Mutations in a nanobody directed at flavodoxin

The target is flavodoxin, a small electron-transfer protein that carries a flavin cofactor. The site consists mostly of loops, where acidic side chains lie alongside tryptophan and methionine.

Target sequence: MKTAVIYWSGTGNTEAMANAVAEGSGVTAVQVSSFEGDVSEFDALALGCPAMGAEELEDTEFEPFFSGIEGKISGKKIALFGSYDWGDGEWMRLWAERVKSAGAEIVNGEGLIANNTPDDEAIAKCRELGKKLV

Starting nanobody: EVQLVESGGGLVQPGRSLTLSCAASGSTPDNSIMGWYRQAPGKQRELVAAIVKDKIRYADSVKGRFTISRDNAKNSIYLQMNSLRPEDTALYYCARGRLSITEMEYWGQGTQVTVSS

The predicted pose of the binder on its target:
């Protein structure tokens, strides 16, 4: 199973999660701004984006990327992850709905979220999530 | 460049009210977070209130007494401070960011509020 881990991070919290997911999958996490591949080449994607203040995906780089691939993820295995500082995970619930509506399978159900700096337990969960994508 | 200018501070007696204003230069996206922070002498800067779209958060110490509001047409936010107490004495800063209320990107110079009998 060919897997990519693609993320956006502003404060480094989602980056720490992405690196742990990628460790579990045996790949290197790629910032969305540096991703040059075609998502159709991958059987599984782990996608990471923190909650922006308005409970949205990051709107200058990540949302354009995700909108551009929504038509190409039907039938793929998708893992979702990210960090937040305020709120209760609304951005992740809405994001998961978009992924399901696009016909993809979310391997981690509701997405994996961490409040602020991910602790050791959150990092361990990210590694386990990455193992499910191989 | 974004500039934030606070106004409306002053010396007031306990129990009185003040309204702070913060005007931003340039366009402010409606999905940006704007907020009020304060720093009392010898203390760290702390959140007072933040707003983005229809979402608002208050520090516990001001909840029920302070109200933040935003006027996108005037590119401004306001802080209505009622029932002021001596512990509200601080330099009040306006700030703007897009990701986190703990990592705001632009800061004003601040306006002093002093509550003293």
């Amino acid at each position: 199973m060919k897997t990519a881990v693609i993320y956006w991070s502003g404060t480094g919290n989602t980056e720490a999660m992405a690196n742990a997911v990628a460790e579990g999958s045996g790949v290197t996490a790629v910032q969305v701004s540096s991703f040059e591949g075609d998502v159709s080449e991958f059987d599984a994607l782990a996608l990471g984006c923190p909650a922006m203040g308005a409970e949205e995906l990051e709107d200058t780089e990540f949302e354009p990327f995700f909108s551009g691939i929504e038509g190409k993820i039907s039938g793929k295995k998708i893992a979702l992850f990210g960090s937040y500082d305020w709120g209760d995970g609304e951005w992740m619930r809405l994001w998961a709905e978009r992924v399901k509506s696009a016909g993809a399978e979310i391997v981690n159900g509701e997405g994996l979220i961490a409040n602020n700096t991910p602790d050791d337990e959150a990092i361990a969960k990210c590694r386990e999530l990455g193992k499910k994508l191989v | 460049e974004v500039q934030l200018v606070e106004s409306g501070g002053g010396l007031v007696q306990p129990g009185r009210s003040l309204t702070l204003s913060c005007a931003a230069s340039g366009s402010t996206p409606d999905n940006s977070i704007m907020g009020w922070y304060r720093q009392a002498p010898g203390k760290q800067r702390e959140l007072v209130a933040a707003i983005v779209k229809d979402k608002i958060r208050y520090a516990d110490s001001v909840k029920g007494r302070f109200t933040i509001s935003r006027d996108n047409a005037k590119n401004s936010i306001y802080l209505q401070m009622n029932s002021l107490r001596p512990e509200d004495t601080a330099l009040y800063y306006c700030a703007r960011g897009r990701l986190s209320i703990t990592e705001m990107e632009y800061w004003g110079q601040g306006t002093q509020v002093t509550v003293s009998s």

Nothing here rests on binding measurements; every structure and outcome is predicted. Residues are numbered sequentially along each chain, not by an antibody scheme. The binder's three recognition loops are CDR1 (including positions 29–33), CDR2 (50–57) and CDR3 (98–103). Mutated residues always belong to the binder, and the partners they touch belong to the target. Each mutant is made from and compared with the template, the best design so far, which is initially the starting nanobody.

1. Binder R57 rests against target W86, and S100 hydrogen-bonds to target D85. Can R57→H/S100→Q be regarded as beneficial for engaging the target? No, it is predicted to be detrimental. The mutant has no reliable docked position, so its contacts cannot show which mutation is responsible.

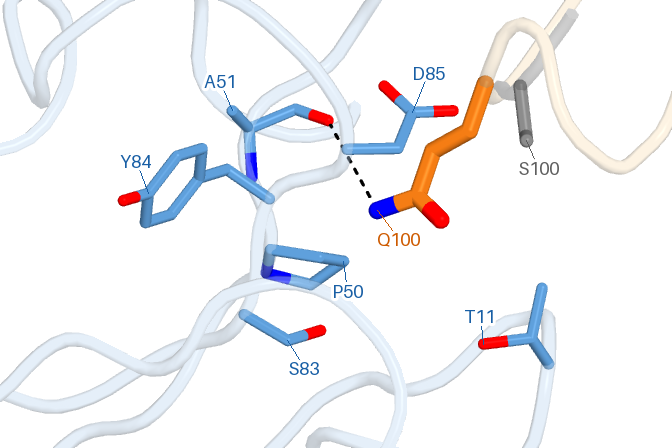
S100→Q is shown near target T11, S83 and D85, with the old side chain gray, the new one orange and target residues blue. Each close-up shows one of several predicted models, with close polar atoms joined by dashes; a bond that most other predictions lack is treated as absent in the text.

2. K55 and R98 form salt bridges with target E90 and E58, respectively, while R57 touches W86 and S100 bonds to D85. What would you expect from K55→S/R57→L/R98→A/S100→I? Expect much weaker binding, probably. No dependable pose emerges. Removing three positive charges plausibly suits this acidic site poorly.

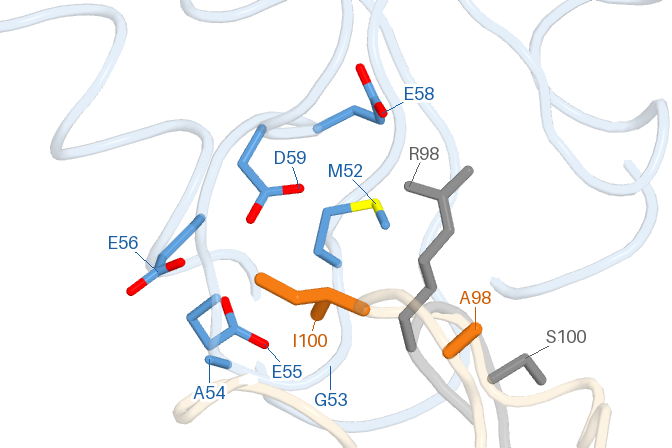
R98→A/S100→I is overlaid on the template's pose, with target M52, G53 and E58.

3. N31 hydrogen-bonds to target D59, L99 lies against G10, T11, P50 and M52, I101 contacts D85 and W86, and E103 touches T11. Is binding worse or better with N31→R/L99→F/I101→H/E103→G? Far worse, by prediction. The binder's placement is uncertain, though rings may fit badly where two aliphatic side chains sat.

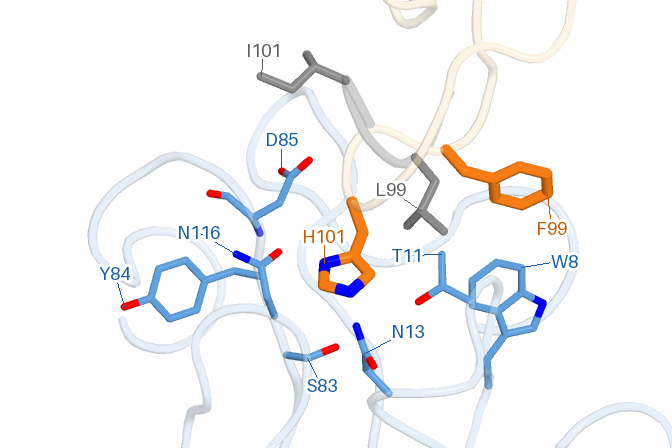
L99→F/I101→H is overlaid on the template's pose, with target W8, T11 and D85.

4. P29 has no lasting contact, K53 and K55 pair with target E56 and E90, and L99 sits by P50 and M52. If you tried P29→F/K53→R/K55→R/L99→Y, what would you anticipate? A decline in predicted binding. There is no trustworthy pose to inspect. Both arginines preserve charge, so the added aromatic bulk, especially at 99, is the likelier cause.

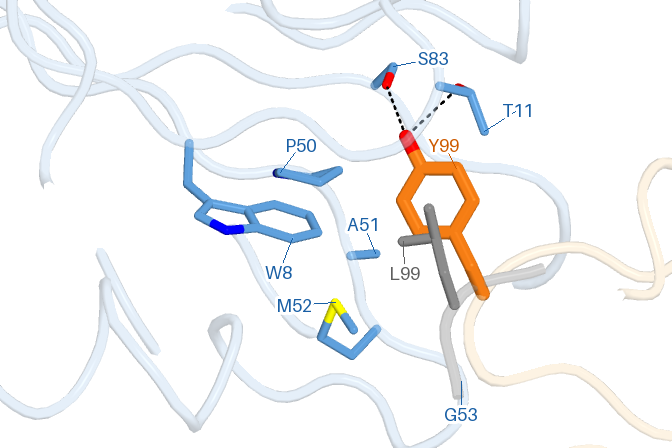
L99→Y appears among target W8, T11, P50 and M52.

5. K53 forms a salt bridge with target E56, while I101 leans on W86 and bonds through its backbone to D85. Verdict on K53→V/I101→R? Detrimental in the model, so the starting nanobody remains the template. The pose is unresolved, but losing a charge pair and putting a charge at a hydrophobic contact could each be costly.

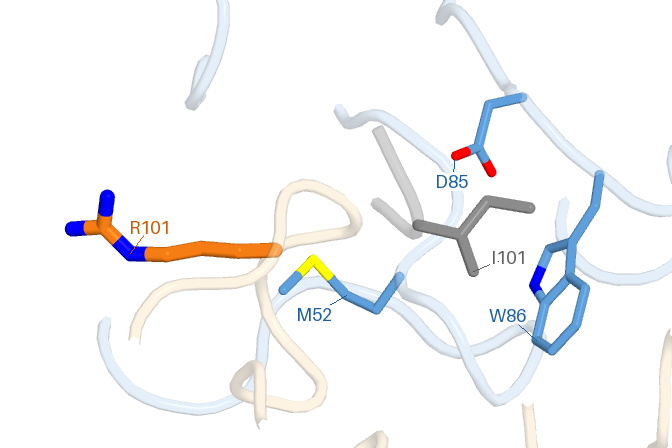
I101→R is overlaid on the template's pose, beside target M52, D85 and W86.

6. S100 hydrogen-bonds to target D85, which T102 only grazes. Can S100→G/T102→S be regarded as beneficial? Yes, predicted binding improves, and this mutant becomes the template. G100 hardly meets D85, but S102 bonds to it through both backbone and side chain, and binder I33 gains contact with target W86. Small, flexible glycine may let CDR3 settle so that position 102 reaches the aspartate, although the mutations are not tested separately.

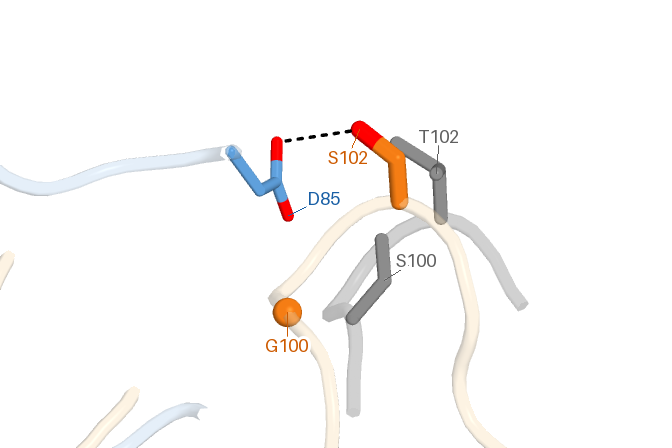
S100→G/T102→S is shown beside target D85.

7. K55 pairs with target E55 and E90, R57 lies on W86 and bonds to its backbone, S102 bonds to D85, and E103 touches T11. What would you expect from K55→R/R57→K/S102→T/E103→Y? Expect stronger binding, probably; all four mutations enter the template. Y103 keeps the T11 contact, reaches N116 and hydrogen-bonds to N13, while T102 retains both D85 bonds. R55 bridges only to E90, and K57 loses the backbone bond. The tyrosine's reach, with one less negative charge near an acidic surface, may outweigh these losses.

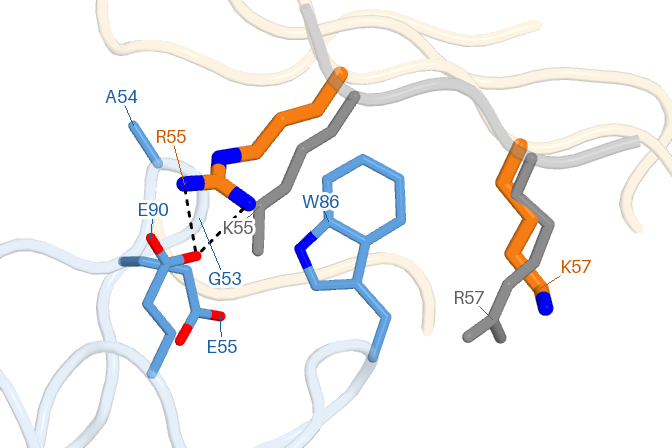
K55→R/R57→K appears with target E55, W86 and E90.

8. S32 has no stable partner, K53 pairs with target E56, L99 contacts G10, M52 and G53, and Y103 meets T11, N13 and N116. Is binding worse or better with S32→E/K53→R/L99→S/Y103→H? Worse, as modelled. E32 finds no partner, and R53 keeps E56 while adding A54. S99 retains only M52 and H103 only T11, suggesting that the smaller CDR3 side chains cover too little of the site.

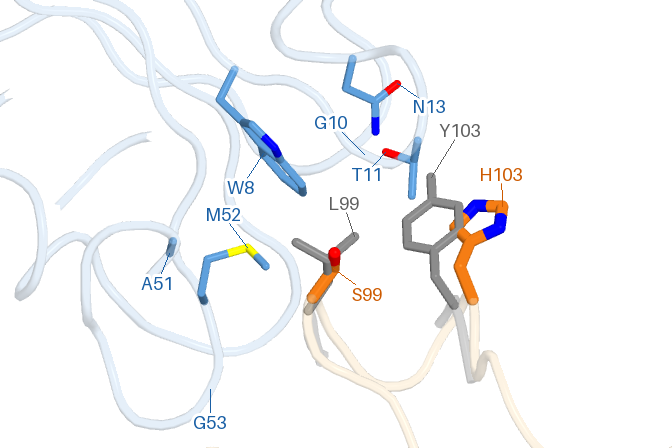
L99→S/Y103→H is drawn with target G10, T11, N13 and M52.

9. L99 rests on target G10 and M52 and shares a backbone hydrogen bond with G53, while G100 just brushes D85 and W86. If you tried L99→Y/G100→E, what would you anticipate? A steep decline in computed binding. Y99 touches W8 and M52 without the G53 bond, and E100 bonds to T11 and S83. Elsewhere, binder I33 loses W86 and Y103 loses its N13 bond. The larger side chains apparently make their contacts at the expense of existing ones.

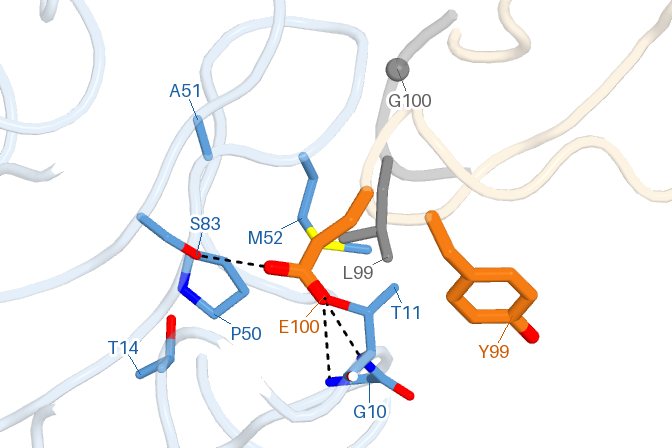
L99→Y/G100→E is shown among target T11, M52 and S83.

10. K53 forms a salt bridge with target E56, and K57 lies against W86. Verdict on K53→R/K57→R? Beneficial, by prediction, and both arginines join the template. R53 preserves the salt bridge, while R57 keeps the packing and regains the hydrogen bond to the W86 backbone. Arginine's longer reach and extra donors at 57 offer a likely explanation, though position 53 may contribute.

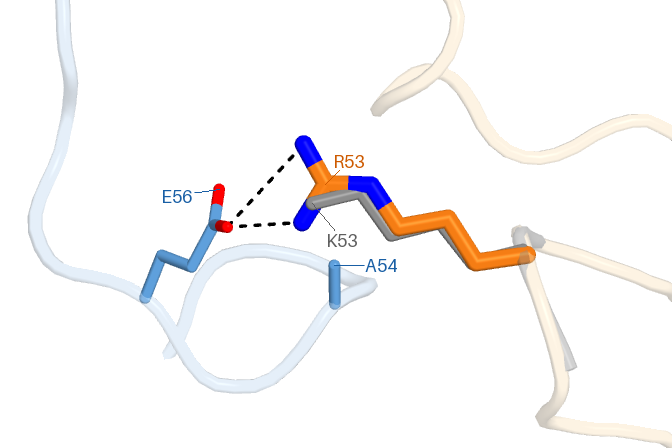
K53→R appears beside target A54 and E56.

11. S32 makes no steady contact, R57 holds target W86, L99 meets P50, M52 and G53, and T102 bonds to D85. Can S32→E/R57→K/L99→S/T102→S be regarded as beneficial? No, it is predicted to be strongly detrimental. S102 keeps its bonds, but K57 loses the backbone bond and S99 scarcely reaches the target. Binder R98 gains a salt bridge to D59 but leaves W8, and Y103 loses N13. Weaker anchoring at 57 and 99 is a plausible cause.

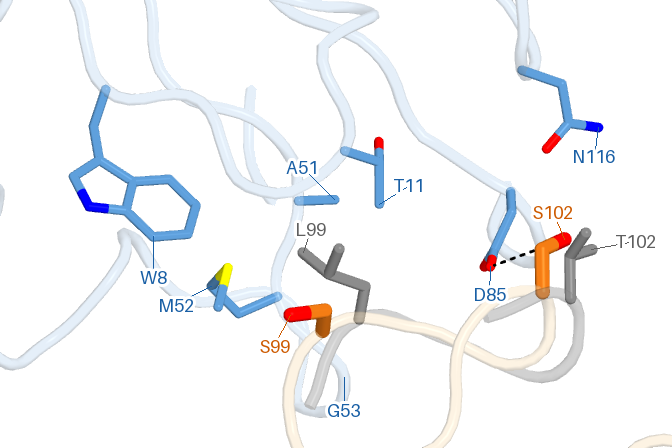
L99→S/T102→S is drawn with target A51, M52, G53 and D85.

12. I101 lies on target W86 and bonds through its backbone to D85, while Y103 contacts T11, N13 and N116. What would you expect from I101→H/Y103→K? Expect far weaker binding, most likely. The mutant cannot be placed with confidence. Added positive charge seemingly cannot make up for replacing these two packing side chains, even at an acidic site.

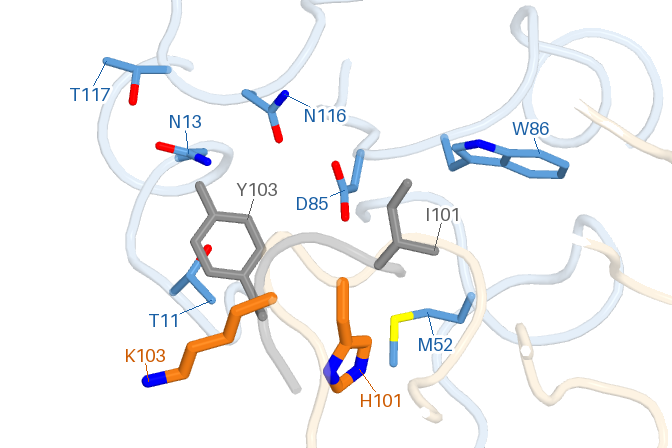
I101→H/Y103→K is shown near target T11, N13, W86 and N116.

13. R53 pairs with target E56, and G100 only skims D85 and W86. Is binding worse or better with R53→K/G100→S? Much worse, according to the prediction. K53 keeps the salt bridge and S100 bonds to D85, but binder T102 loses its side-chain bond to that aspartate. Since K53 also occurs in earlier improved templates, serine is the stronger suspect: it may compete with T102 for D85.

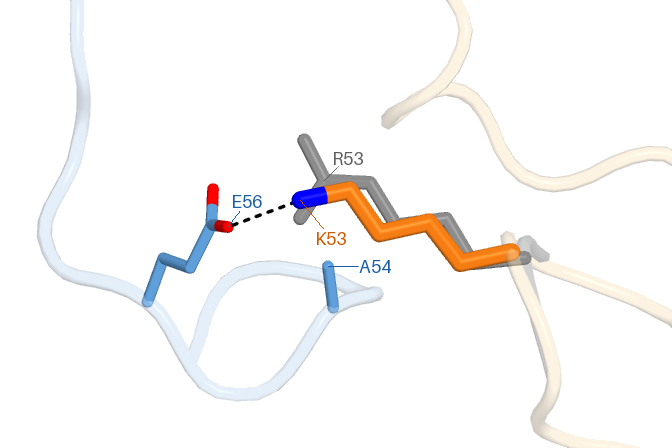
R53→K appears beside target A54 and E56.

14. R55 pairs with target E90, R57 holds W86, R98 contacts W8, M52, G53 and E58, and Y103 meets T11, N13 and N116. If you tried R55→K/R57→K/R98→L/Y103→H, what would you anticipate? A large drop in predicted binding. K55 switches its salt bridge to E55, K57 loses its hydrogen bond, L98 keeps only the backbone bond to G53, and H103 touches only T11. The cost is probably shared, with both packing and a charge pair gone at 98.

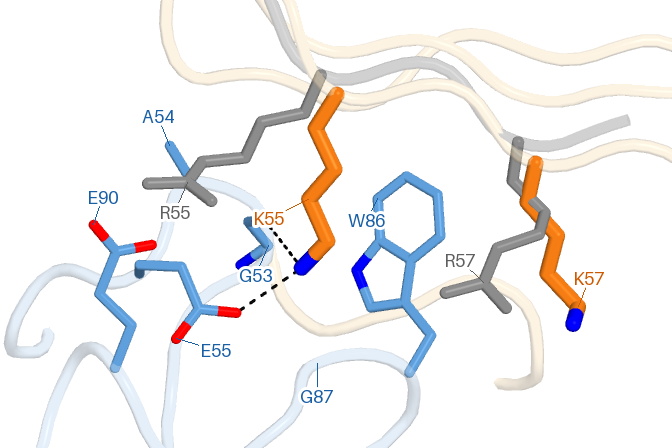
R55→K/R57→K is drawn with target G53, E55, W86 and E90.

15. R98 bridges to target E58, L99 meets P50, M52 and G53, T102 bonds to D85, and Y103 bonds to N13. Verdict on R98→Y/L99→Y/T102→S/Y103→F? Highly detrimental in the model. Y98 trades the salt bridge for a hydrogen bond to D59, Y99 loses P50 and the G53 bond, and S102 keeps its bonds. F103, lacking a hydroxyl, touches T11 and D85 but neither N13 nor N116. Aromatic packing seems a poor substitute for the lost polar links.

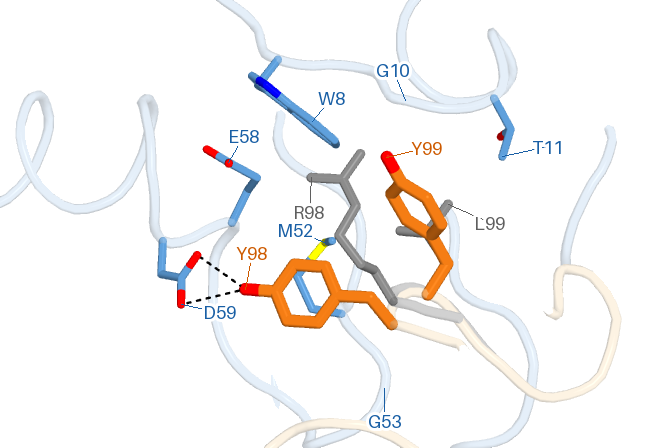
R98→Y/L99→Y is shown among target W8, M52, E58 and D59.

16. R55 pairs with target E90, R57 holds W86, L99 rests on P50 and M52, and G100 lightly meets D85 and W86. Can R55→L/R57→N/L99→I/G100→R be regarded as beneficial? No, computed binding falls sharply. No convincing pose is available, so lost CDR2 charges and crowding at 100 remain conjectures.

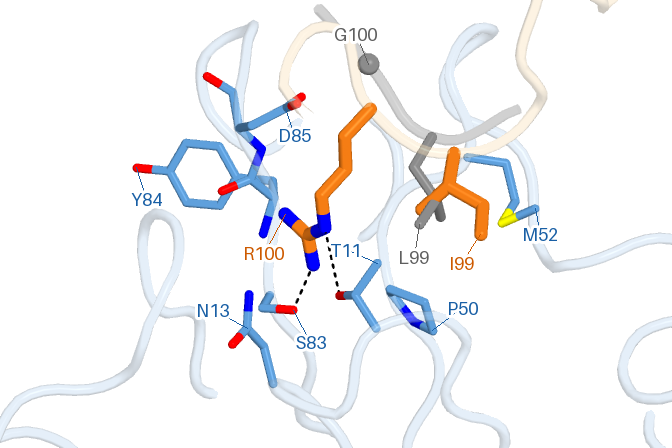
L99→I/G100→R appears with target P50, M52, S83 and D85.

17. P29 has no regular partner, R57 holds target W86, L99 contacts P50, M52 and G53, and T102 bonds to D85. What would you expect from P29→F/R57→K/L99→E/T102→S? Expect much weaker binding, probably. F29 stays unengaged and S102 keeps its bonds. E99 still touches P50 and M52 but loses the G53 bond, while K57 and binder N31 lose their hydrogen bonds to W86 and D59. A carboxylate is likely unwelcome against nonpolar residues in an already acidic site.

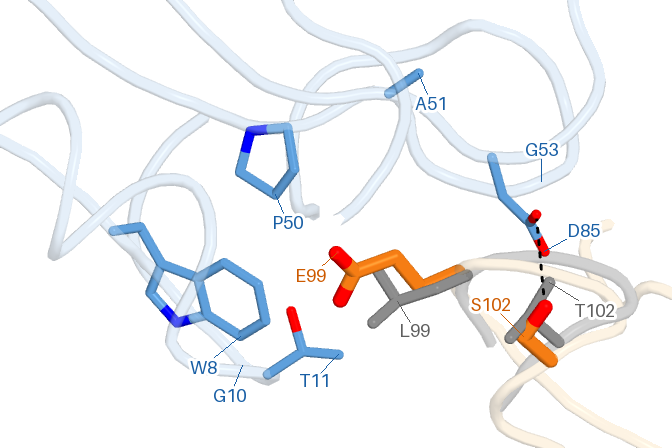
L99→E/T102→S is drawn with target P50, G53 and D85.

18. R55 pairs with target E90, R57 holds W86, G100 grazes D85, and T102 bonds twice to D85. Is binding worse or better with R55→K/R57→T/G100→R/T102→N? Far worse, as predicted. K55 and T57 merely touch W86. R100 bonds to S83 and Y84, and N102 turns its side chain to N116, while binder Y103 loses both N13 and N116. As with glutamate at 100, the new bonds may come from distorting CDR3.

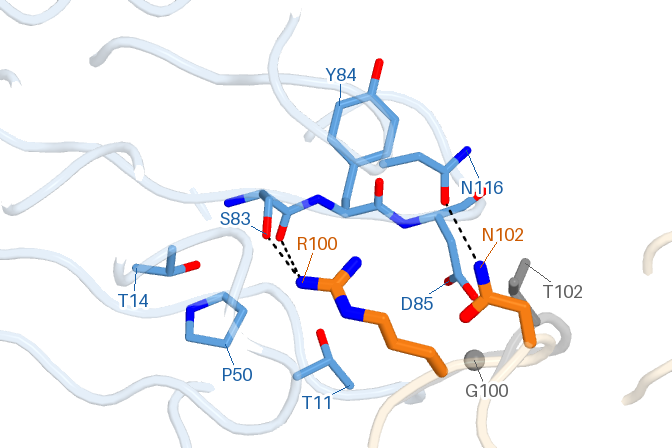
G100→R/T102→N is shown near target S83, Y84, D85 and N116.

The best design overall is mutant 10, which differs from the start by K53→R/K55→R/S100→G/E103→Y. It is predicted to bind far better than the starting nanobody, and its interface is modelled with confidence.

Its sequence: EVQLVESGGGLVQPGRSLTLSCAASGSTPDNSIMGWYRQAPGKQRELVAAIVRDRIRYADSVKGRFTISRDNAKNSIYLQMNSLRPEDTALYYCARGRLGITYMEYWGQGTQVTVSS

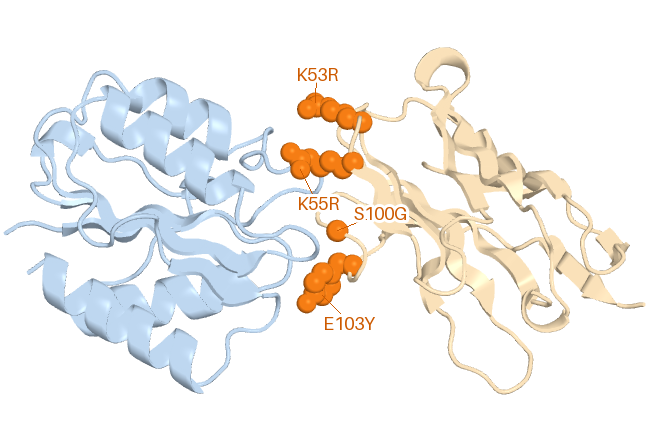
The whole final complex shows the target in pale blue, the binder in pale orange, and side chains that differ from the start as orange spheres.

The predictions favor a binder that meets this target's acidic loops with positive charge in specific places: arginines at 53, 55 and 98, paired with target E56, E90 and E58. Around target W86 they favor nonpolar packing from binder I33, A50, V52 and I101, plus an arginine at 57 that also bonds to the tryptophan's backbone. Binder N31 adds a hydrogen bond to target D59.

In CDR3, they favor leucine at 99 against target P50 and M52, glycine at 100, a small hydroxyl side chain at 102 for target D85, and tyrosine at 103 to span target T11, N13 and N116. They argue against side chains at 100, aromatic, small polar or acidic replacements at 99, polar or charged replacements at 101, and removal of the charge at 98. Because every mutant combines mutations, these preferences are inferences, but a recurring lesson is to avoid gaining a contact at one position by displacing those of its neighbors.